The target was the UPF0637 protein LSEI_1198 of Lacticaseibacillus paracasei, with the sequence: MVLFTLEDFAVFKATTLATRMHLIREQLDPKFAEAATVIVPLLQTDQQQAIYSHIAKHQRRYRNPPPNTWVAFSTSSRGYKMVPHLALGFWDDRLFLWLSVLRESKPASRVLTGITAMATTLPGKWQVAGEHTDKAMLPLTSANLATVGARFQTIKKAEFLLGKVYLADDPIWADPVRLWQDIQQRVVALKPMFDQLVQNV

The starting binder was a nanobody of 117 residues: QLQLVESGGGLVQAGGSMRLSCAASGSISGYIMGWHRQAPGKQRELVAAIGRGEELYDDSVKGRFTISRDNTKNTVYLQMNSLKVEDTAVYYCARKGPIFVFGKAYWGQGTQVTVSS

Folding the sequences together gives this model.
Amino acid sequence: MVLFTLEDFAVFKATTLATRMHLIREQLDPKFAEAATVIVPLLQTDQQQAIYSHIAKHQRRYRNPPPNTWVAFSTSSRGYKMVPHLALGFWDDRLFLWLSVLRESKPASRVLTGITAMATTLPGKWQVAGEHTDKAMLPLTSANLATVGARFQTIKKAEFLLGKVYLADDPIWADPVRLWQDIQQRVVALKPMFDQLVQNV
Amino acid sequence: QLQLVESGGGLVQAGGSMRLSCAASGSISGYIMGWHRQAPGKQRELVAAIGRGEELYDDSVKGRFTISRDNTKNTVYLQMNSLKVEDTAVYYCARKGPIFVFGKAYWGQGTQVTVSS
């Protein structure tokens, strides 16, 4: 059982690259690896293509400690940024679960056919965003989905993110077991859209 | 050292109402506040939690219990309506977060709630 807790945010207290990377590798990356053992099978259900997990390695950082870290899930064994993917990760103030189409994947993944209709049927509270390197997000509503989706389809560098963000002051952090269950339920809820995005490539 | 003191428990008939209070000796602003309960022979379980403006309820109490907070009085409340015998437990107030305290939780000593049929 993977338990993400408020203590996990402590890695971001480290102000140097070496110390933060040490803490990420010791505290977060093992949890991401364990989460992947559950999430990969959930994404592979009813799918012919293998799902690969990719833990962020931050190999090209020489000075500045990373402001976030994550595990991504995609159909490509070579990476995730150029294809639709799911990402589970941390900033210093939130845990996020994003179904993502980044600018690097847009030559092949520009179309959101079927995604808007599926997203409007999701139960509970969700968020949308247009830029994976920015904390800005909007609640999932028909109007916000239409705005983010239209911008994604018309602006070359715009991205499409749909998912759930657990801010550090979210009451769900009072129950890490419930948090992990909610993450799994949301992965299952996102799977039809993940599959559709993969088909649209 | 932060202290949390629960009050308002006691005996109530099934179908009745009761309001619990939790007074904190320090600020609760910016923290996650929660009510947990422990019945005899069972593990402590989450009943309700409140963050900045969002609330979470266990399914067994949703629609019957309401958590609220008054940050100016450093007090958290649990309004319990339509009480059932199964709600009999010691109720604990807790403060969790923020992220820079390594998620340390502070607990009160508890208040007994007994629901008779």

The site lay on target helices bearing Leu6, Glu7, Phe9, Ala10, Lys13, Pro171 through Ala174, and Arg178, and on loops bearing Asp92, Asp93, Ala168, Asp169, Asp170 and Asp175. Numbering is sequential along each chain and follows no antibody scheme, and residues below belong to the binder unless assigned to the target. Every structure and every judgement of binding was computed, and none was measured. Each step made substitutions in the best design so far, called the parent. The first parent could not be placed reliably on the target.

The predicted effect of Phe100 to Trp, Phe102 to Gly and Gly103 to Asn was that binding became neither stronger nor weaker. With these changes in CDR3, the third binding loop, the nanobody still lacked a settled position, and the starting sequence remained the parent.

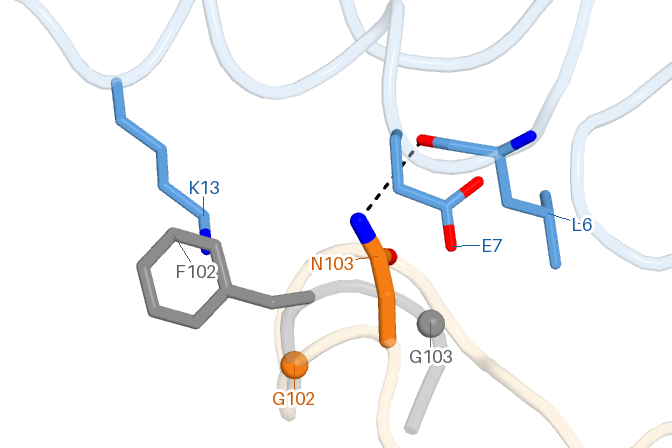
Phe102 to Gly and Gly103 to Asn near target Leu6, Glu7 and Lys13, with the old binder laid onto the new pose, old side chains gray, new ones orange and target residues blue. Throughout, dashed lines are the polar contacts of just the one model drawn; only those that persist from model to model count as bonds in the text.

With Pro98 to Gly, modelled binding went up. The nanobody now took a defined position, with Gly98 in CDR3 grazing target Leu6, Ala168 and Asp169. Such light contact suggested that the benefit lay in the backbone, where removing the proline ring may have let the loop adopt a suitable shape. This variant became the parent.

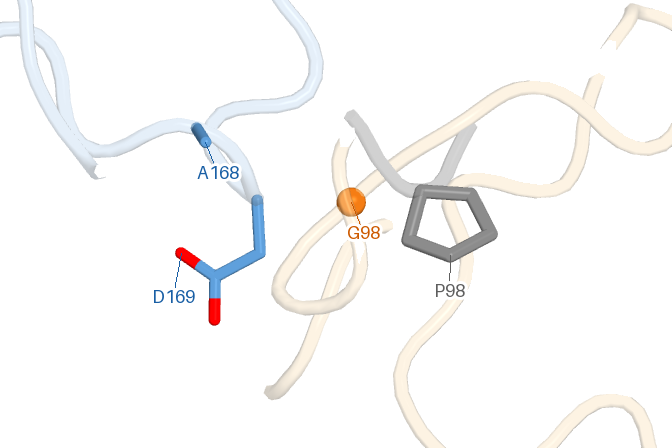
Pro98 to Gly beside target Ala168 and Asp169.

Were Lys96 to Leu and Gly98 to Ile adopted, the target was expected to be held about as tightly. Leu96 still rested on target Ala174 but could not form the lysine's hydrogen bond to its backbone, and Ile98 made no lasting contact. Elsewhere, new packing by Leu56 and Ile99 may have offset a lost salt bridge between Glu54 and target Lys125. The parent was retained.

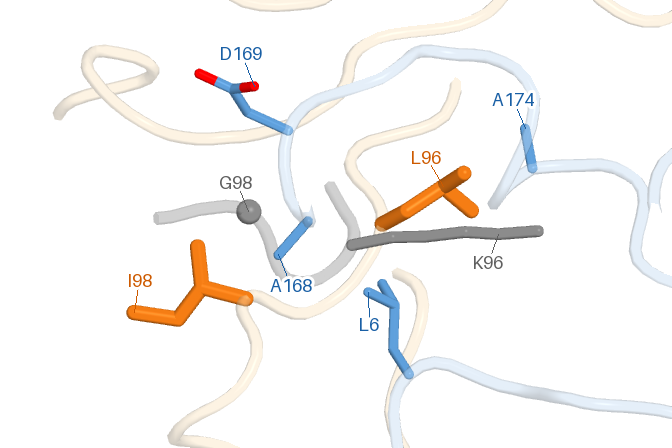
Lys96 to Leu and Gly98 to Ile, with target Leu6, Ala168, Asp169 and Ala174.

The mutant carrying Gly51 to Tyr and Gly98 to His looked like a setback in the prediction. It lost its defined placement. Gly51, in CDR2, had lain close to target Asp169 and Pro171, where a tyrosine ring may not have fitted, although the histidine could also have contributed. Neither substitution was kept.

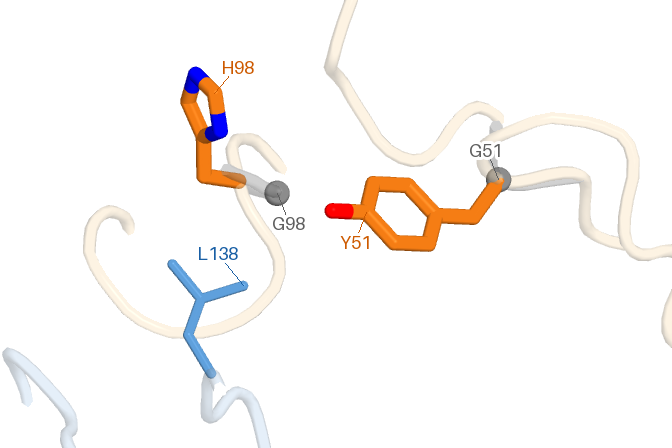
Gly51 to Tyr and Gly98 to His with target Leu138, the old binder overlaid on the new pose.

The computed effect of Glu54 to Tyr was weaker binding. The glutamate had paired with target Lys125 and leaned on target Pro171, despite the like charge of target Asp170 nearby. With tyrosine no reliable complex formed, suggesting that this part of CDR2 needed an acidic or less bulky side chain. The parent was unchanged.

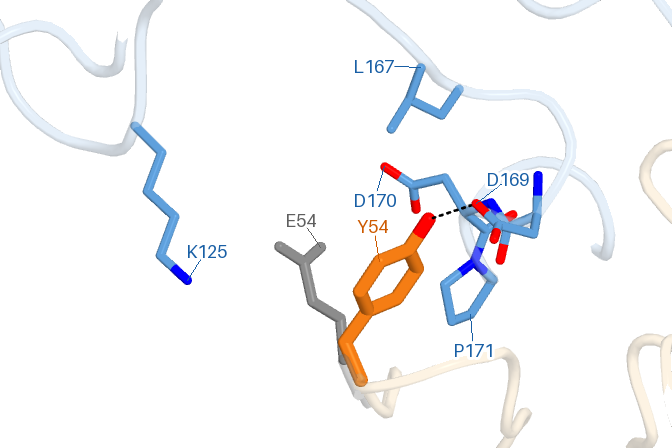
Glu54 to Tyr, with target Lys125, Asp170 and Pro171.

With Ala49 to Ile, predicted binding went down. The alanine methyl group had sat against target Pro171, and the variant could no longer be positioned with confidence. A larger, branched side chain probably held the two surfaces apart, and alanine was retained.

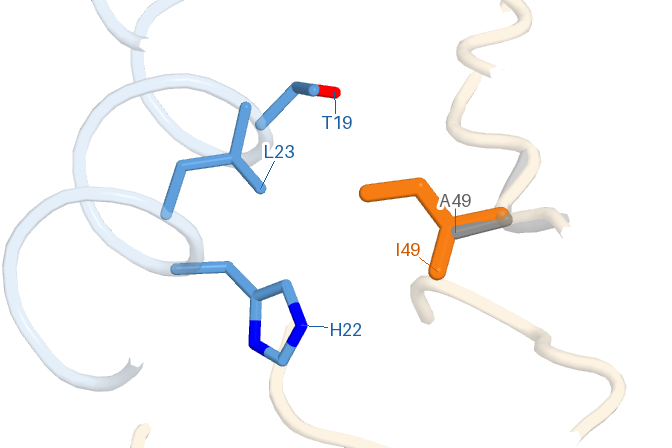
Ala49 to Ile with target Thr19, His22 and Leu23, the old binder overlaid on the new pose.

Were Gly98 to Asn and Ile99 to Val adopted, the modelled hold on the target would be much the same. Asn98 only brushed target Leu6, while Val99 lay against target Ala168 and Asp169. A salt bridge formed between Asp58 and target Arg178 as that between Glu54 and target Lys125 disappeared, an apparently even exchange. The parent stood.

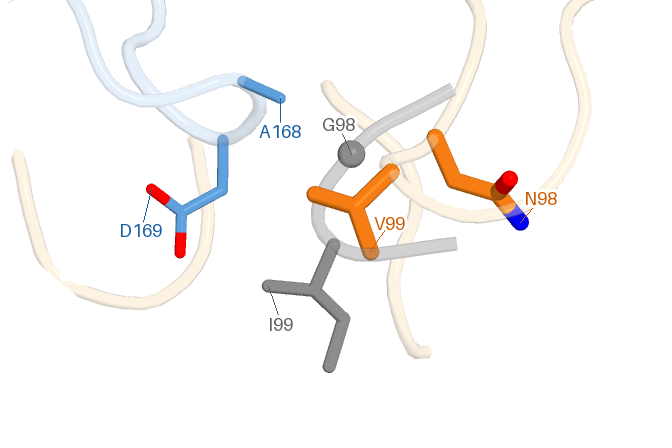
Gly98 to Asn and Ile99 to Val beside target Ala168 and Asp169.

The mutant combining Glu54 to Asp with Lys96 to Tyr looked like a large improvement in predicted binding. Asp54 stayed on target Pro171, giving up the salt bridge to target Lys125 but escaping the like charge of target Asp170. Tyr96 packed against target Ala174 without the former hydrogen bond. Leu56 also reached target Ile172, and Asp58 paired with target Arg178. Reduced repulsion and a broad aromatic surface were both plausible causes, and this step could not separate them. Both substitutions were carried forward.

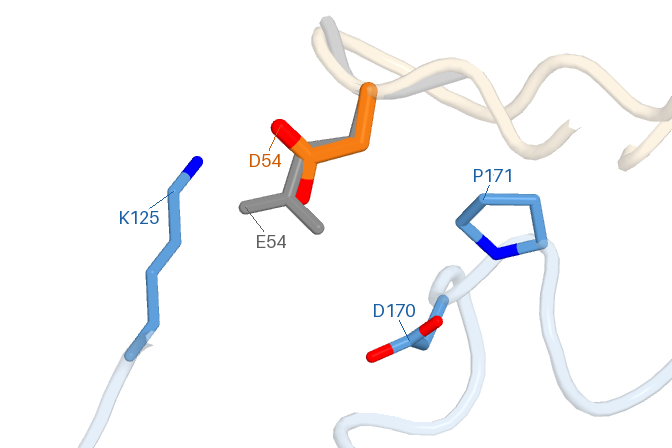
Glu54 to Asp, with target Lys125, Asp170 and Pro171.

The expected effect of Arg52 to Lys, Asp58 to Lys and Ile99 to Asp was far weaker binding. The salt bridges from Arg52 to target Asp169 and from Asp58 to target Arg178 both dwindled to glancing contacts. Ile99 had packed against target Phe9, Asp93 and Ala168, whereas aspartate, presumably ill suited to a partly nonpolar, partly acidic patch, found no stable partner. All three were discarded.

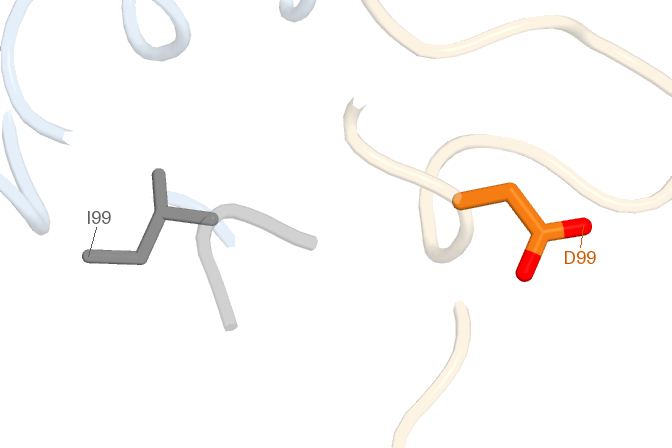
Ile99 to Asp, the old binder overlaid on the new pose, with no target residue near enough to draw.

With Phe102 to Pro, computed binding rose slightly. The phenylalanine had only skimmed target Lys13, but proline settled against target Ala10 and Lys13. Lys104 gained a backbone hydrogen bond with target Glu7, and Ile32 met target Trp173. The compact ring may have steadied CDR3 along this helix, and the variant became the parent.

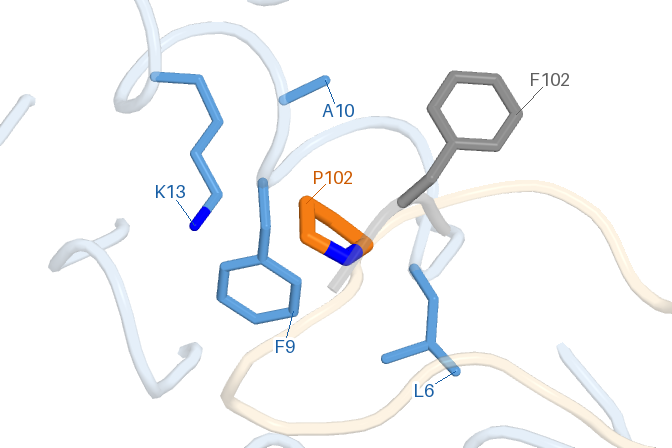
Phe102 to Pro with target Leu6, Phe9, Ala10 and Lys13, the old binder overlaid on the new pose.

Were Glu55 to Thr, Ile99 to Val and Val101 to Asp adopted, the target was predicted to be held more tightly. Locally little changed: Thr55 still grazed target Pro171, Val99 still met target Asp93, and Asp101 came just within reach of target Lys13. Tyr57 gained a backbone hydrogen bond with target Arg178, but the Asp58 salt bridge and Lys104 hydrogen bond were lost. The contacts did not clearly explain the gain. All three substitutions entered the parent.

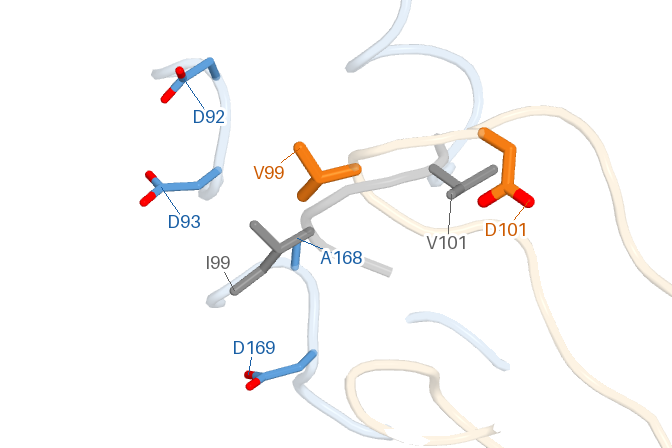
Ile99 to Val and Val101 to Asp, with target Asp92, Asp93, Ala168 and Asp169.

The mutant with Thr55 to Tyr and Pro102 to Arg appeared, as modelled, to lose ground. Tyr55 remained marginal to target Pro171. Arg102 gave up the proline's packing against target Phe9, Ala10 and Lys13 for a faint contact with target Glu7, and Asp54 drew near the like charge of target Asp170. Either change could have contributed, and the parent was kept.

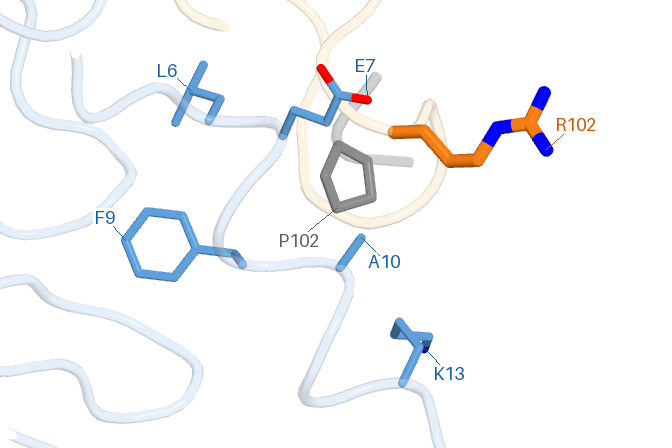
Pro102 to Arg, with target Glu7, Phe9, Ala10 and Lys13.

The predicted effect of Tyr96 to Trp, Gly97 to Arg and Val99 to Met was much weaker binding. Yet Trp96 added target Leu6 to its contacts, Met99 added target Phe9 and Ala168, and Arg97 brushed target Leu6 as glycine had. The extra bulk may have disturbed the wider fit, since Leu46, Leu56 and Pro102 each lost some packing. The variant was set aside.

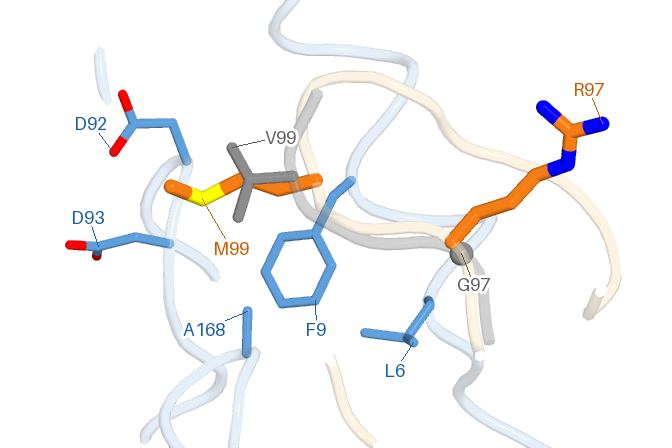
Gly97 to Arg and Val99 to Met, with target Leu6, Phe9, Asp93 and Ala168.

With Asp54 to Glu, Tyr96 to Pro and Pro102 to Phe, modelled binding fell sharply. Positions 54 and 96 kept their partners, target Pro171 and Ala174, while position 102 lost target Phe9. Leu56 and Tyr57 parted from target Arg178, although Asp58 paired with it again. These shifts hardly accounted for so large a fall, and proline at 96 may have distorted the base of CDR3. The parent was retained.

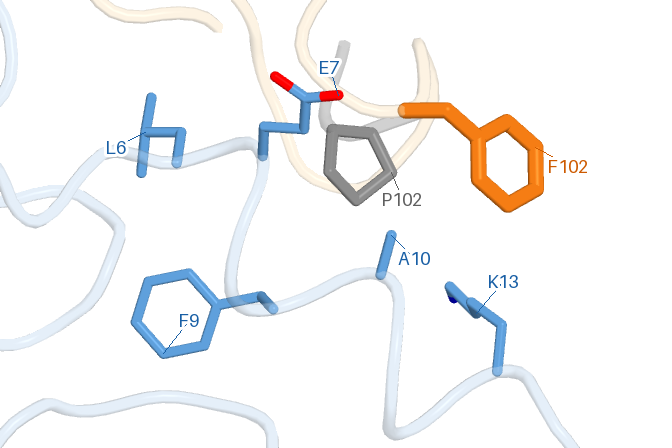
Pro102 to Phe, with target Phe9, Ala10 and Lys13.

Were Arg52 to Tyr, Asp58 to Glu and Val99 to Tyr adopted, the target was expected to be held far more weakly. Tyr52 replaced the salt bridge to target Asp169 with simple packing, and Glu58 lost an already faint contact with target Arg178. Tyr99 lay against target Asp92 and Asp93 and made a backbone hydrogen bond with target Lys13. Large rings may have shielded these carboxylates from water without compensating their charge. None of the three was kept.

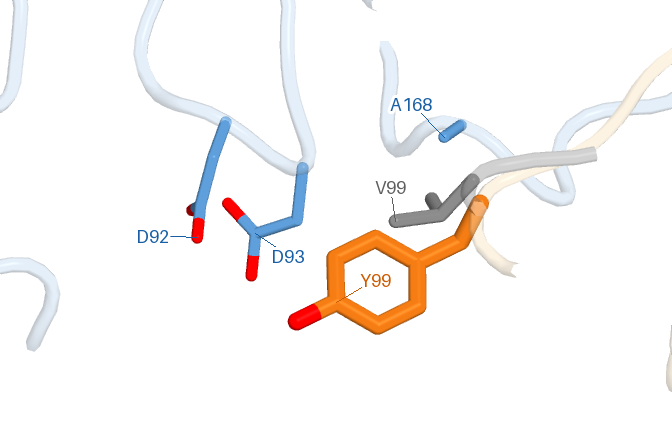
Val99 to Tyr, with target Asp92, Asp93 and Ala168.

The mutant bearing Arg52 to Ser, Gly98 to Asn and Phe100 to Tyr looked like a slight improvement in the computation. Ser52 engaged target Asp169 through a hydrogen bond in place of the salt bridge. Asn98, like the glycine, had no persistent contact, and position 100 lost its backbone hydrogen bond with target Lys13. The benefit may have been indirect, as Leu56, Asp58 and Lys104 regained their interactions with target Ile172, Arg178 and Glu7, respectively. This variant became the parent.

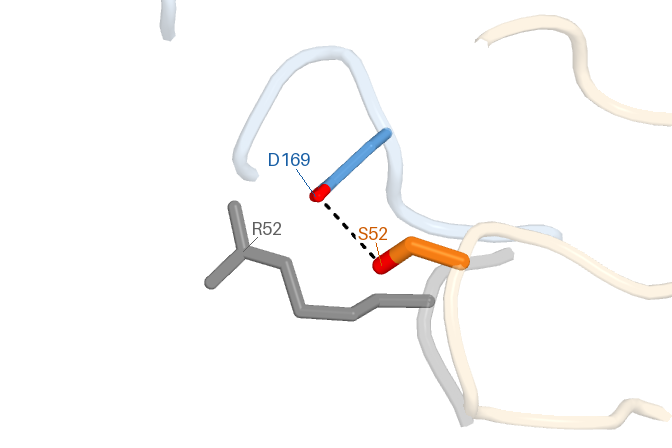
Arg52 to Ser beside target Asp169.

The computed effect of Gly51 to Tyr, Thr55 to Tyr and Val99 to Asp was far weaker binding. No dependable complex remained. In the parent, Gly51 and Thr55 had bordered target Pro171, and Val99 had rested on target Phe9. Crowding in CDR2 and a charge at a nonpolar contact were both possible causes. Each substitution had appeared in an earlier unfavourable combination, but never alone. The parent was kept.

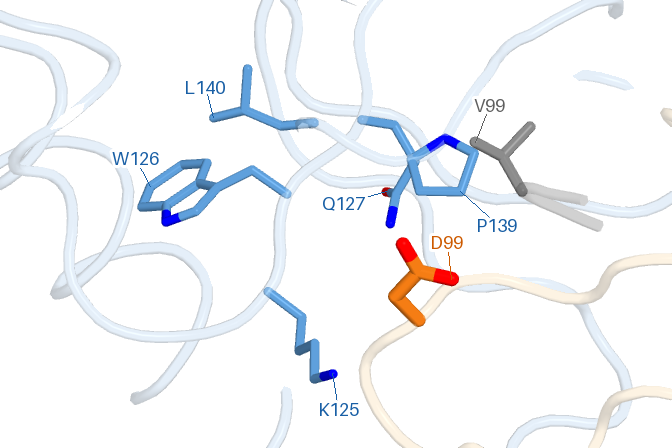
Val99 to Asp with target Lys125, Trp126, Gln127, Pro139 and Leu140, the old binder overlaid on the new pose.

The best design overall thus carried Ser52, Asp54, Thr55, Tyr96, Asn98, Val99, Tyr100, Asp101 and Pro102. It had a confidently modelled interface and was predicted to bind far better than the start. Its sequence was: QLQLVESGGGLVQAGGSMRLSCAASGSISGYIMGWHRQAPGKQRELVAAIGSGDTLYDDSVKGRFTISRDNTKNTVYLQMNSLKVEDTAVYYCARYGNVYDPGKAYWGQGTQVTVSS

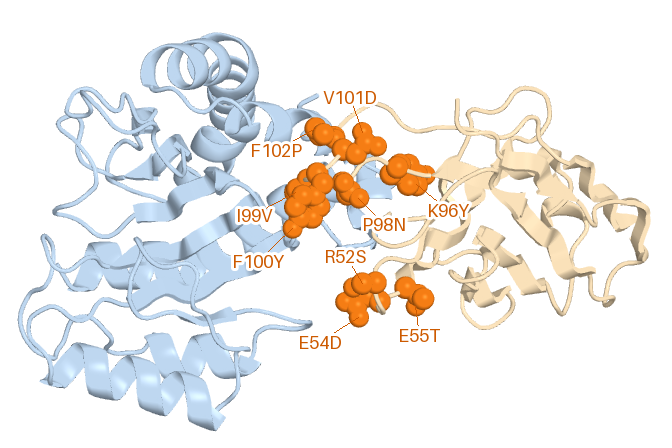
The whole final complex, with the target pale blue, the binder pale orange and side chains that differ from the start as orange spheres.

The predictions favoured a binder that closely surrounded target Pro171, using Ile32, Ala49, Asp54 and Leu56, with Tyr96 on target Ala174 and framework Leu46 on target Asp175. They favoured a small side chain at 49, a short acid at 54, a hydrogen-bond donor such as serine or arginine at 52 for target Asp169, and aspartate at 58 for target Arg178. In CDR3 they favoured a modest aliphatic residue at 99 near target Phe9 and proline at 102 against target Ala10 and Lys13, with Lys104 meeting target Glu7.

Single substitutions argued against isoleucine at 49, tyrosine at 54 and proline at 98. Combined substitutions argued, less certainly, against tyrosine at 51, 52 or 55, lysine at 52, lysine or glutamate at 58, tryptophan or proline at 96, arginine at 97 or 102, and aspartate, methionine or tyrosine at 99. Apart from Tyr96, the predictions generally preferred compact side chains at the contacting positions tested, even where larger ones touched more of the target.